# Mutating a nanobody against a helix-turn-helix DNA binding domain protein

The nanobody covered a short helix and neighboring loops on its target, a helix-turn-helix DNA binding domain protein. This surface combined hydrophobic side chains, two adjacent arginines and exposed backbone. The structures and binding effects described here are plausible, but all were computed and none measured.

Target sequence: MPKESQTRRYSRQRNPKVPPHVPLGILRRVSGLTLDEVCDLVAEVTGDRPTKGALSAIENGHRGASAQLIAGLEHAYSLPAGSITTTYTPRATPAVSEVA

Starting nanobody: QWQLVESGGGLVQAGGSLRLSCTASGFDFDDYAMGWYRQTAGNEREWVAAIVSNGATAYADSVKGRFTISRDNAKNTVYLQMNSLKPEDTAVYYCAALDEEDDDDDSTDLYWGQGTPVTVSS

In silico complex, binder last:
């Protein structure tokens, strides 16, 4: 299979660095779980079922997650508490720093 | 055509160590995420550890600090070093491979090995 993503990584590699860790989507898939199954597991623990779209956006770094949702994911994946950090750029205000 | 072969299982006393190996063939090993899993009789197979193509690792809470996953891409092999073994670690251990480049990001199709039994006696 050709590795199409490898030829396009340079533009994505310019984003702010995330500490090295397993991407959430890969973790879910290696756990043998679909998006719907994780949504169901989160609902069992938290009482609030996320949509597939919301979970996908969180996995891809497009949206943040509440502490309750993160705890639900840690439970679903049998991870230690505090294992999951989400990296996203919501309405972040960059530090104003200018070089003369 | 592709194949995953686990080895290294056996009988060990509690507190002991084992190193499992899983050797792959028939696919571009360097581009796959690899995982170790275990299954006890009457239970679902559970994920234990994963290592992605860039070398990042993750561990289930039950094994973190005791087990180490690593890969040697030159040998197409993933390892699980299991230390401080407990009787509850007794299981059949499986390796599996996931294509990180699969364009279906909801695919859970894993390629599985045949398993290697591990027994930890007290």
């Amino acid at each position: 299979m050709p590795k199409e993503s490898q030829t396009r990584r340079y533009s994505r590699q310019r984003n702010p660095k995330v500490p090295p860790h397993v991407p959430l989507g890969i973790l879910r898939r290696v756990s043998g779980l679909t998006l719907d199954e994780v949504c169901d597991l989160v609902a069992e623990v938290t009482g609030d079922r996320p949509t597939k779209g919301a979970l996908s956006a969180i996995e891809n770094g497009h949206r943040g997650a509440s502490a309750q949702l993160i705890a639900g994911l840690e439970h679903a994946y049998s991870l230690p508490a505090g294992s999951i950090t989400t990296t996203y750029t919501p309405r972040a205000t960059p530090a104003v720093s200018e070089v003369a | 055509q592709w194949q995953l072969v686990e080895s290294g299982g056996g009988l060990v006393q509690a507190g002991g160590s084992l190193r499992l190996s899983c050797t792959a063939s028939g696919f571009d090993f360097d581009d796959y995420a690899m995982g170790w899993y275990r299954q006890t009789a009457g239970n679902e197979r559970e994920w234990v550890a994963a290592i992605v193509s860039n070398g990042a690792t993750a561990y289930a809470d039950s094994v973190k600090g005791r087990f180490t996953i690593s890969r040697d891409n030159a040998k197409n092999t993933v390892y699980l070093q299991m230390n401080s073994l407990k009787p509850e670690d007794t299981a059949v251990y499986y390796c599996a491979a996931l294509d990180e480049e699969d364009d279906d990001d909801d695919s859970t199709d894993l390629y599985w090995g045949q398993g290697t039994p591990v027994t930890v006696s007290s």

Residues are numbered sequentially along each chain, without an antibody scheme. The binder's CDR2 loop lay against target residues Pro20 to Val22, its framework met Leu27, Val30 and Ser78 to Pro80, and its acidic CDR3 loop ran along Ile26 to Leu35. Each binder mutant was made from and compared with the reference, the best design up to that point.

1. Glutamate 101, a CDR3 residue with no steady target contact, was changed to aspartate. The predicted effect on binding: a probable wash, so the reference stayed. Asp101 found no lasting partner either, which may explain why shortening the side chain mattered so little.

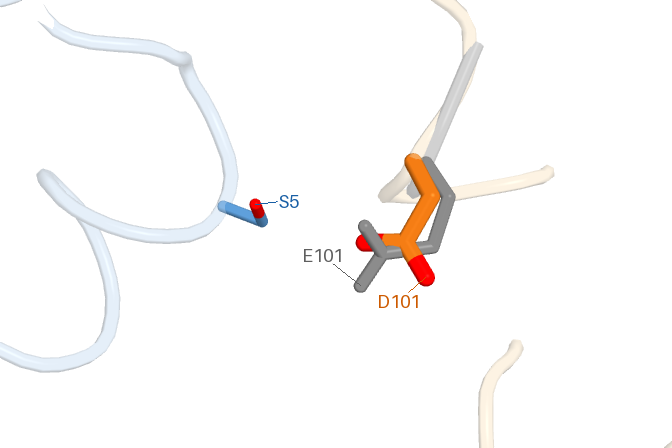
Glutamate 101 (gray) to aspartate (orange), with target Ser5 in blue. Each close-up shows one of several predicted models, with close polar atoms joined by dashes; the description keeps to bonds found in a majority of the models.

2. Aspartate 99, whose backbone hydrogen-bonded to target Arg29, became leucine. Incorporating it was predicted to boost affinity, and this mutant became the reference. Leu99 kept the bond, binder Glu100 gained its own backbone bond to Arg29, and binder Leu98 lost contact with target Ile26. As the leucine added no packing against the target, the benefit may have come from how CDR3 settled.

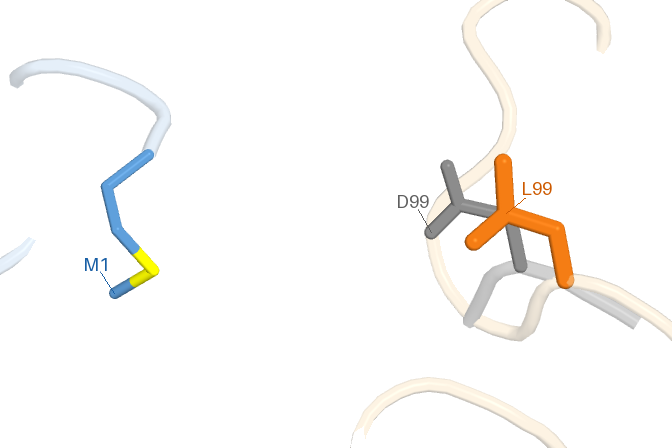
Aspartate 99 to leucine, with target Met1.

3. Aspartate 106 in CDR3 became phenylalanine. The aspartate had formed a salt bridge with target Arg28, rested against Thr34 and Leu35, and hydrogen-bonded to the Leu35 backbone. Binding dropped sharply, per the model. The mutant could not be placed reliably, perhaps because a nonpolar ring can make neither polar interaction.

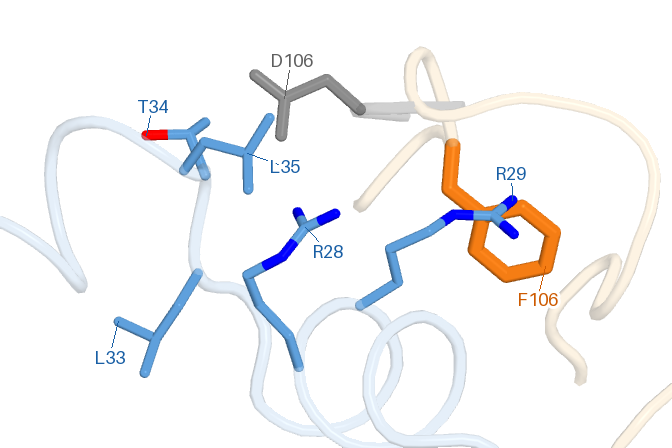
Aspartate 106 to phenylalanine, overlaid on the reference pose, with target Arg28, Arg29 and Leu33 to Leu35.

4. Aspartate 106, the partner of target Arg28 and Leu35, was next changed to tyrosine. By prediction, this made a far looser binder than the reference. No dependable pose emerged, suggesting that a hydroxyl on a large ring was no substitute for a compact carboxylate.

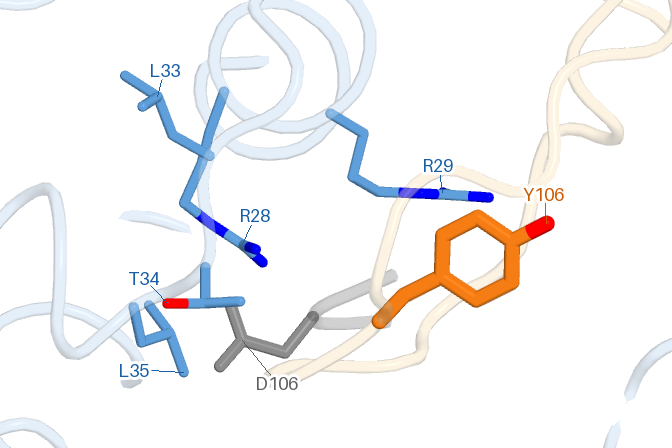
Aspartate 106 to tyrosine, with target Arg28, Arg29 and Leu33 to Leu35.

5. Alanine 56 in CDR2, nestled against target Pro20, His21 and Val22, became valine. The mutation was computed to disfavor complex formation. Val56 only grazed target Val22, Pro23 and Leu79, and the binder shifted, its Tyr37 and Trp47 trading hydrophobic packing for other contacts. The branched side chain probably needed more room than this loop allowed.

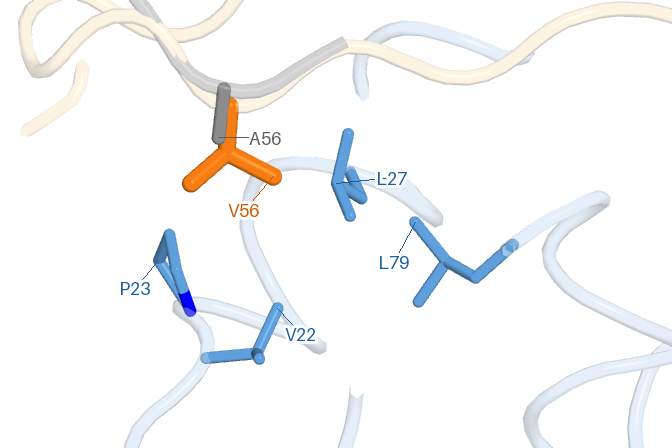
Alanine 56 to valine, with the reference overlaid on the mutant pose and target Val22, Pro23, Leu27 and Leu79.

6. Aspartate 106, which linked target Arg28 and the Leu35 backbone, became proline. The modelled effect on binding: a probable severe impairment. The binder's position was left uncertain. Proline removes the charge and restricts the backbone, and either could have contributed.

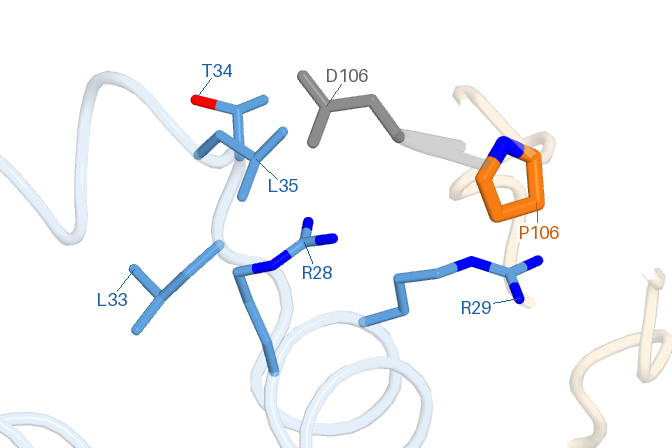
Aspartate 106 to proline, overlaid on the reference pose, with target Arg28, Arg29 and Leu33 to Leu35.

7. Leucine 98 in CDR3, which leaned on target Arg29 and Val30, became glutamate. Incorporating it was expected to reduce affinity greatly. No trustworthy complex resulted. Despite the nearby arginine, this spot seemed to call for nonpolar packing, and burying a charge is costly.

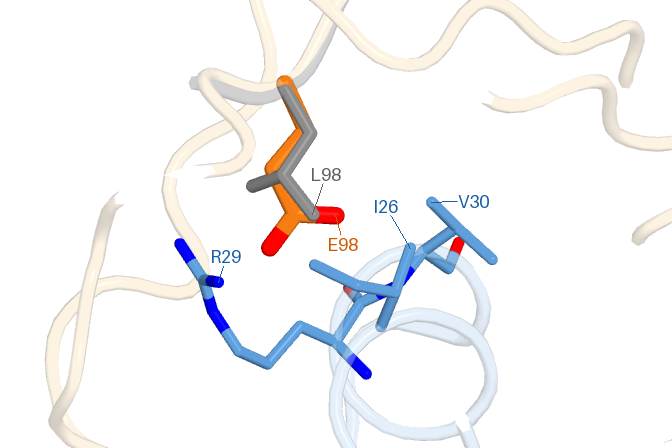
Leucine 98 to glutamate, overlaid on the reference pose, with target Ile26, Arg29 and Val30.

8. Alanine 56, in contact with target Pro20 to Val22, was changed to threonine. Binding fell, according to the model. Thr56 met target Pro23 instead, and binder Val52 and Ala58 both lost hold of target Val22. Threonine branches as valine does, so shape was a likelier cause than polarity.

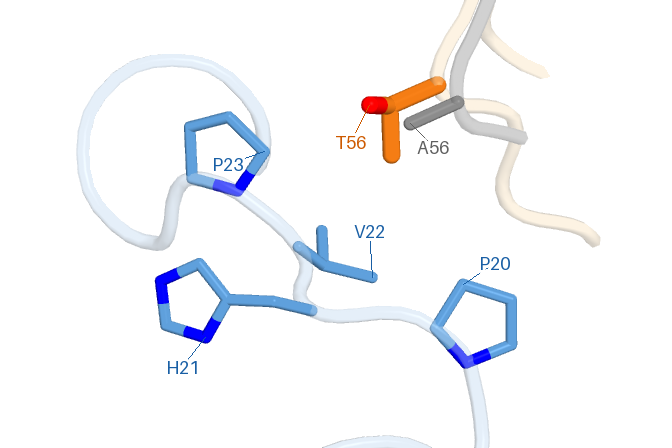
Alanine 56 to threonine, with target Pro20 to Pro23.

9. Alanine 58 in CDR2, which touched target Val22, became phenylalanine. Relative to the reference, the predicted result was a much looser binder. Its placement was unreliable, possibly because the ring could not fit where a methyl group had sat.

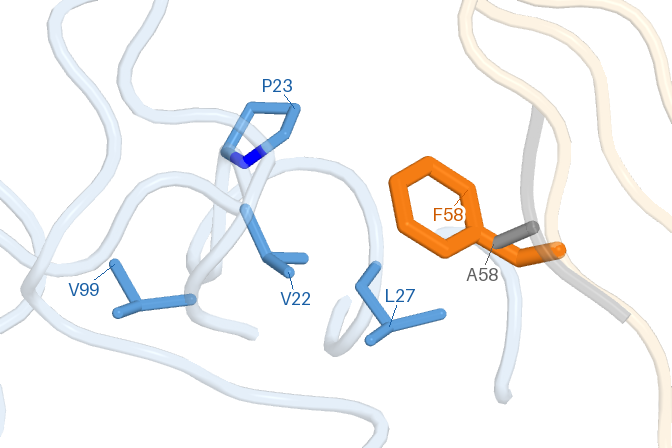
Alanine 58 to phenylalanine, with target Val22, Pro23, Leu27 and Val99.

10. Glutamate 100, which lay against target Ile26 and bonded through its backbone to Arg29, became threonine. In the model, this strongly disfavored complex formation. There was no clear pose to interpret, but a short, branched residue may have both missed Ile26 and distorted the CDR3 backbone.

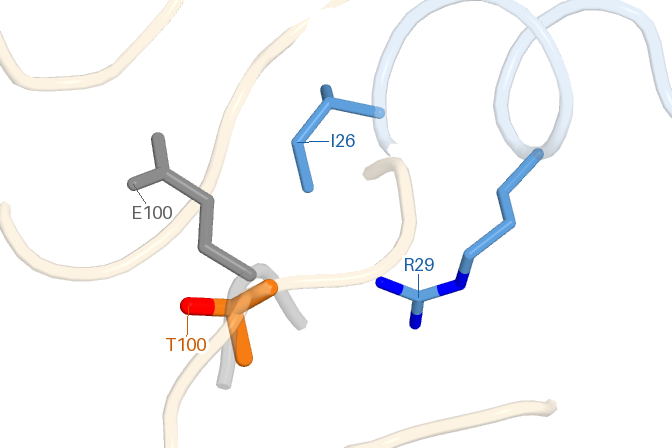
Glutamate 100 to threonine, overlaid on the reference pose, with target Ile26 and Arg29.

11. Leucine 98, seated on target Arg29 and Val30, was changed to valine. The computed effect on binding: a probable impairment. Val98 kept both contacts, but binder Ser107 lost its bond to Arg29, and binder Asp106 and Thr108 lost some packing. The shorter side chain apparently disturbed CDR3 more than a new salt bridge from Asp106 to target Lys52 could offset.

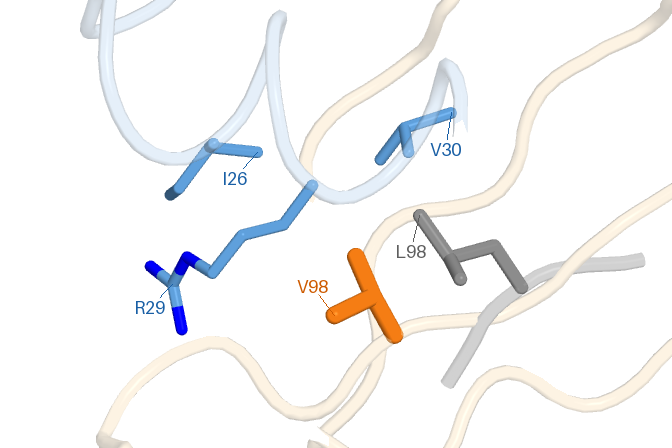
Leucine 98 to valine, with target Ile26, Arg29 and Val30.

12. Serine 107, whose backbone hydrogen-bonded to target Arg29, became glutamate. Incorporating it was predicted to cut affinity heavily. No convincing binding arrangement was found. A backbone contact can still depend on its side chain, and this part of CDR3 may have lacked room for another acidic group.

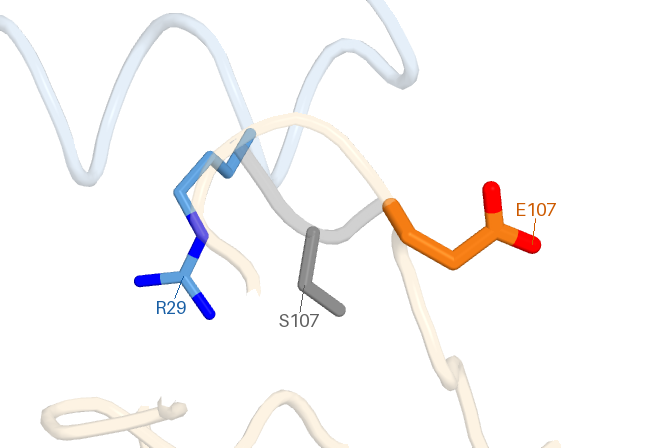
Serine 107 to glutamate, overlaid on the reference pose, with target Arg29.

13. Aspartate 106, salt-bridged to target Arg28, became histidine. Modelled binding dropped steeply. The pose was doubtful, and histidine's ability to hydrogen-bond presumably did not make up for the missing negative charge.

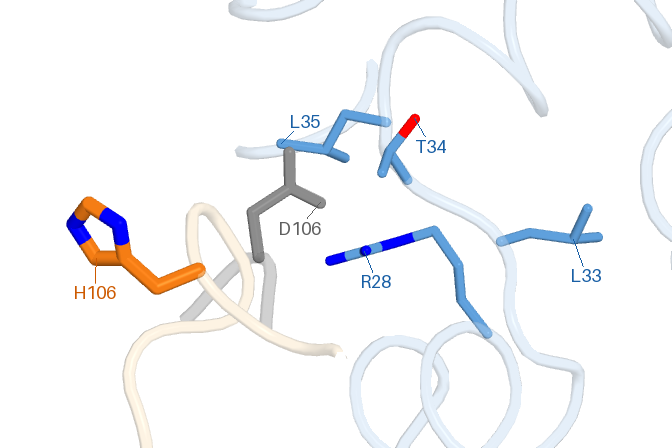
Aspartate 106 to histidine, overlaid on the reference pose, with target Arg28 and Leu33 to Leu35.

14. Aspartate 106, which engaged target Arg28, Thr34 and Leu35, became methionine. This was expected to make the binder far looser than the reference. Met106 retained only the Thr34 contact, the pose moved, and binder Glu100 and Ser107 lost their backbone bonds to target Arg29. The aspartate thus appeared to anchor the surrounding loop as well.

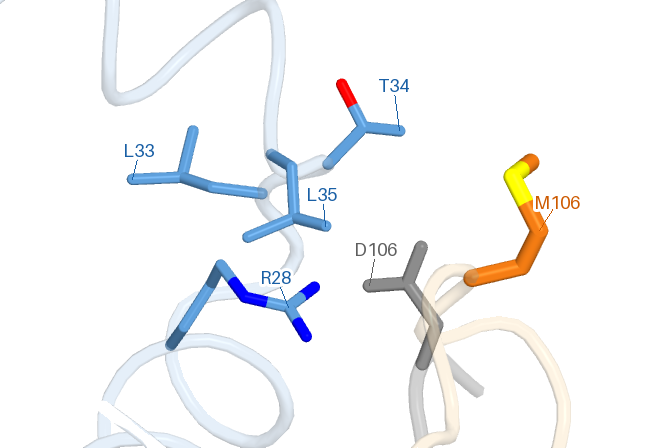
Aspartate 106 to methionine, with target Arg28 and Leu33 to Leu35.

15. Aspartate 106, with its polar links to target Arg28 and Leu35, became isoleucine. The mutation was predicted to disfavor complex formation severely. It yielded no credible pose, and a hydrophobic side chain beside Leu35 seemingly could not replace those links.

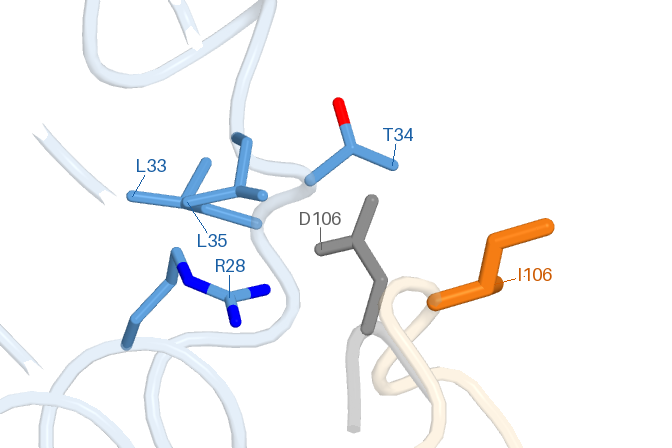
Aspartate 106 to isoleucine, with target Arg28 and Leu33 to Leu35.

16. Alanine 33 in CDR1, which only brushed target Ile26 and Val30, became isoleucine. The predicted effect on binding: a probable impairment. Yet Ile33 settled against Ile26, and binder Trp47 and Ala50 gained contact with Val30. These contacts did not explain the decline.

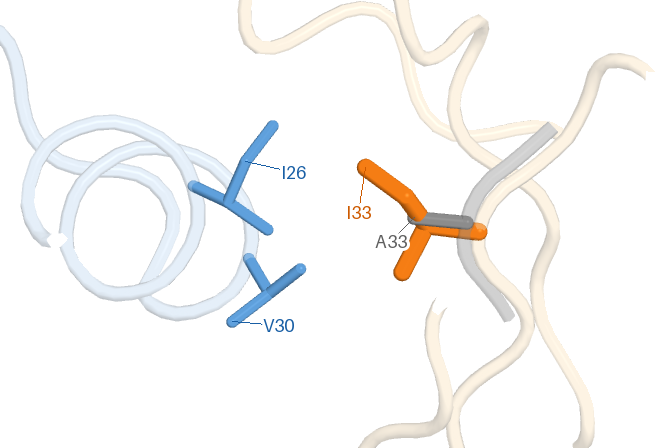
Alanine 33 to isoleucine, with target Ile26 and Val30.

17. Threonine 108 in CDR3, resting on target Gly32 and Leu33, became asparagine. Incorporating it reduced the computed affinity. Asn108 stayed against Gly32 and hydrogen-bonded to its backbone, but no longer touched Leu33. That packing may have been worth more than the new bond and the contacts gained elsewhere.

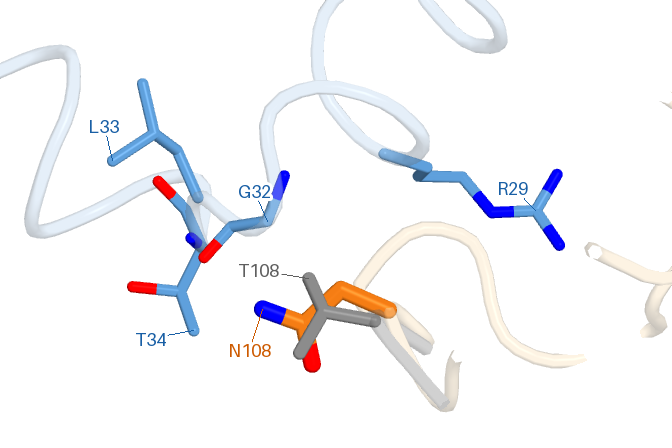
Threonine 108 to asparagine, with target Arg29 and Gly32 to Thr34.

18. Leucine 110 in CDR3, which scarcely reached target Arg29 and Val30, became arginine. Binding rose, per the model, and this mutant became the reference. Arg110 hydrogen-bonded to the Val30 backbone with no contacts lost elsewhere. Its long side chain probably reached a free carbonyl near the end of the target helix, to which leucine's could donate no bond.

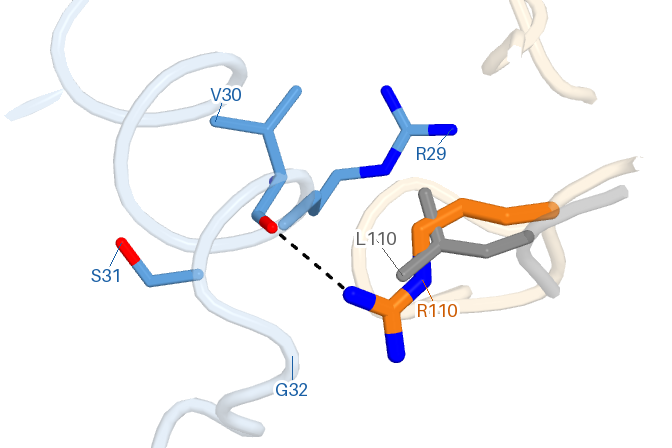
Leucine 110 to arginine, with target Arg29 to Gly32.

19. Glutamate 101, still without a stable partner on the target, became asparagine. By prediction, this left complex formation essentially unaffected, and the reference was kept. Asn101 was similarly unengaged, suggesting that charge mattered little here.

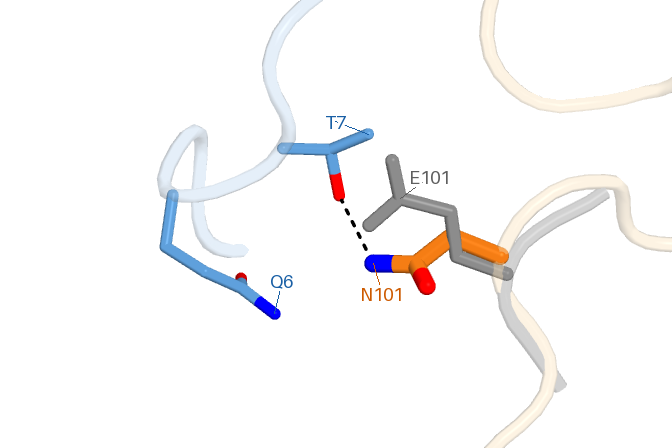
Glutamate 101 to asparagine, with the reference overlaid on the mutant pose and target Gln6 and Thr7.

The best design carried two mutations, aspartate 99 to leucine and leucine 110 to arginine. It was predicted to bind far better than the starting nanobody, with moderate confidence in the modelled interface.

Final nanobody: QWQLVESGGGLVQAGGSLRLSCTASGFDFDDYAMGWYRQTAGNEREWVAAIVSNGATAYADSVKGRFTISRDNAKNTVYLQMNSLKPEDTAVYYCAALLEEDDDDDSTDRYWGQGTPVTVSS

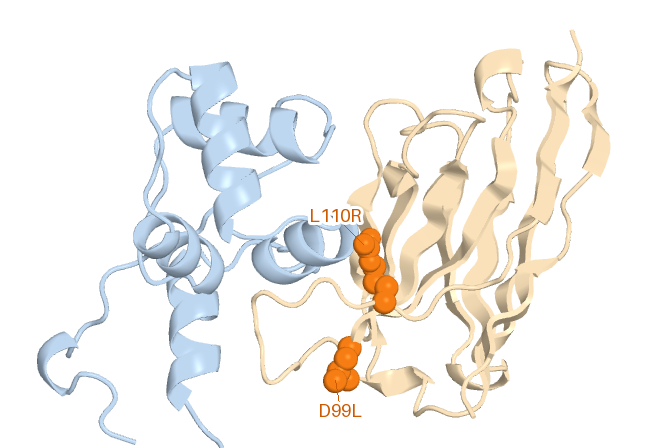
The final complex, with the target pale blue, the binder pale orange and the side chains that differ from the start as orange spheres.

Overall, the predictions favored a CDR3 that paired acids with the target's arginines, Asp106 with Arg28 and Asp102 with Arg29, while its backbone at positions 99, 100 and 107 also bonded to Arg29. Aspartate at 106 was the clearest requirement, since every replacement tried, none of them acidic, fared far worse. Binder Leu98, Glu100, Ser107 and Thr108 were also best retained. The gains came from leucine at 99 and from an arginine at 110 that reached the target backbone, whereas position 101 tolerated both polar substitutes.

Outside CDR3, the predictions favored small side chains at binder positions 56 and 58, against the target loop around Val22. Framework Tyr37 and Trp47, never mutated, covered the target's hydrophobic patch of Leu27, Val30 and Leu79. The changes to avoid were removing the acid at 106, introducing one at 98 or 107, and adding bulk at 33, 56 or 58, even where it brought new contacts.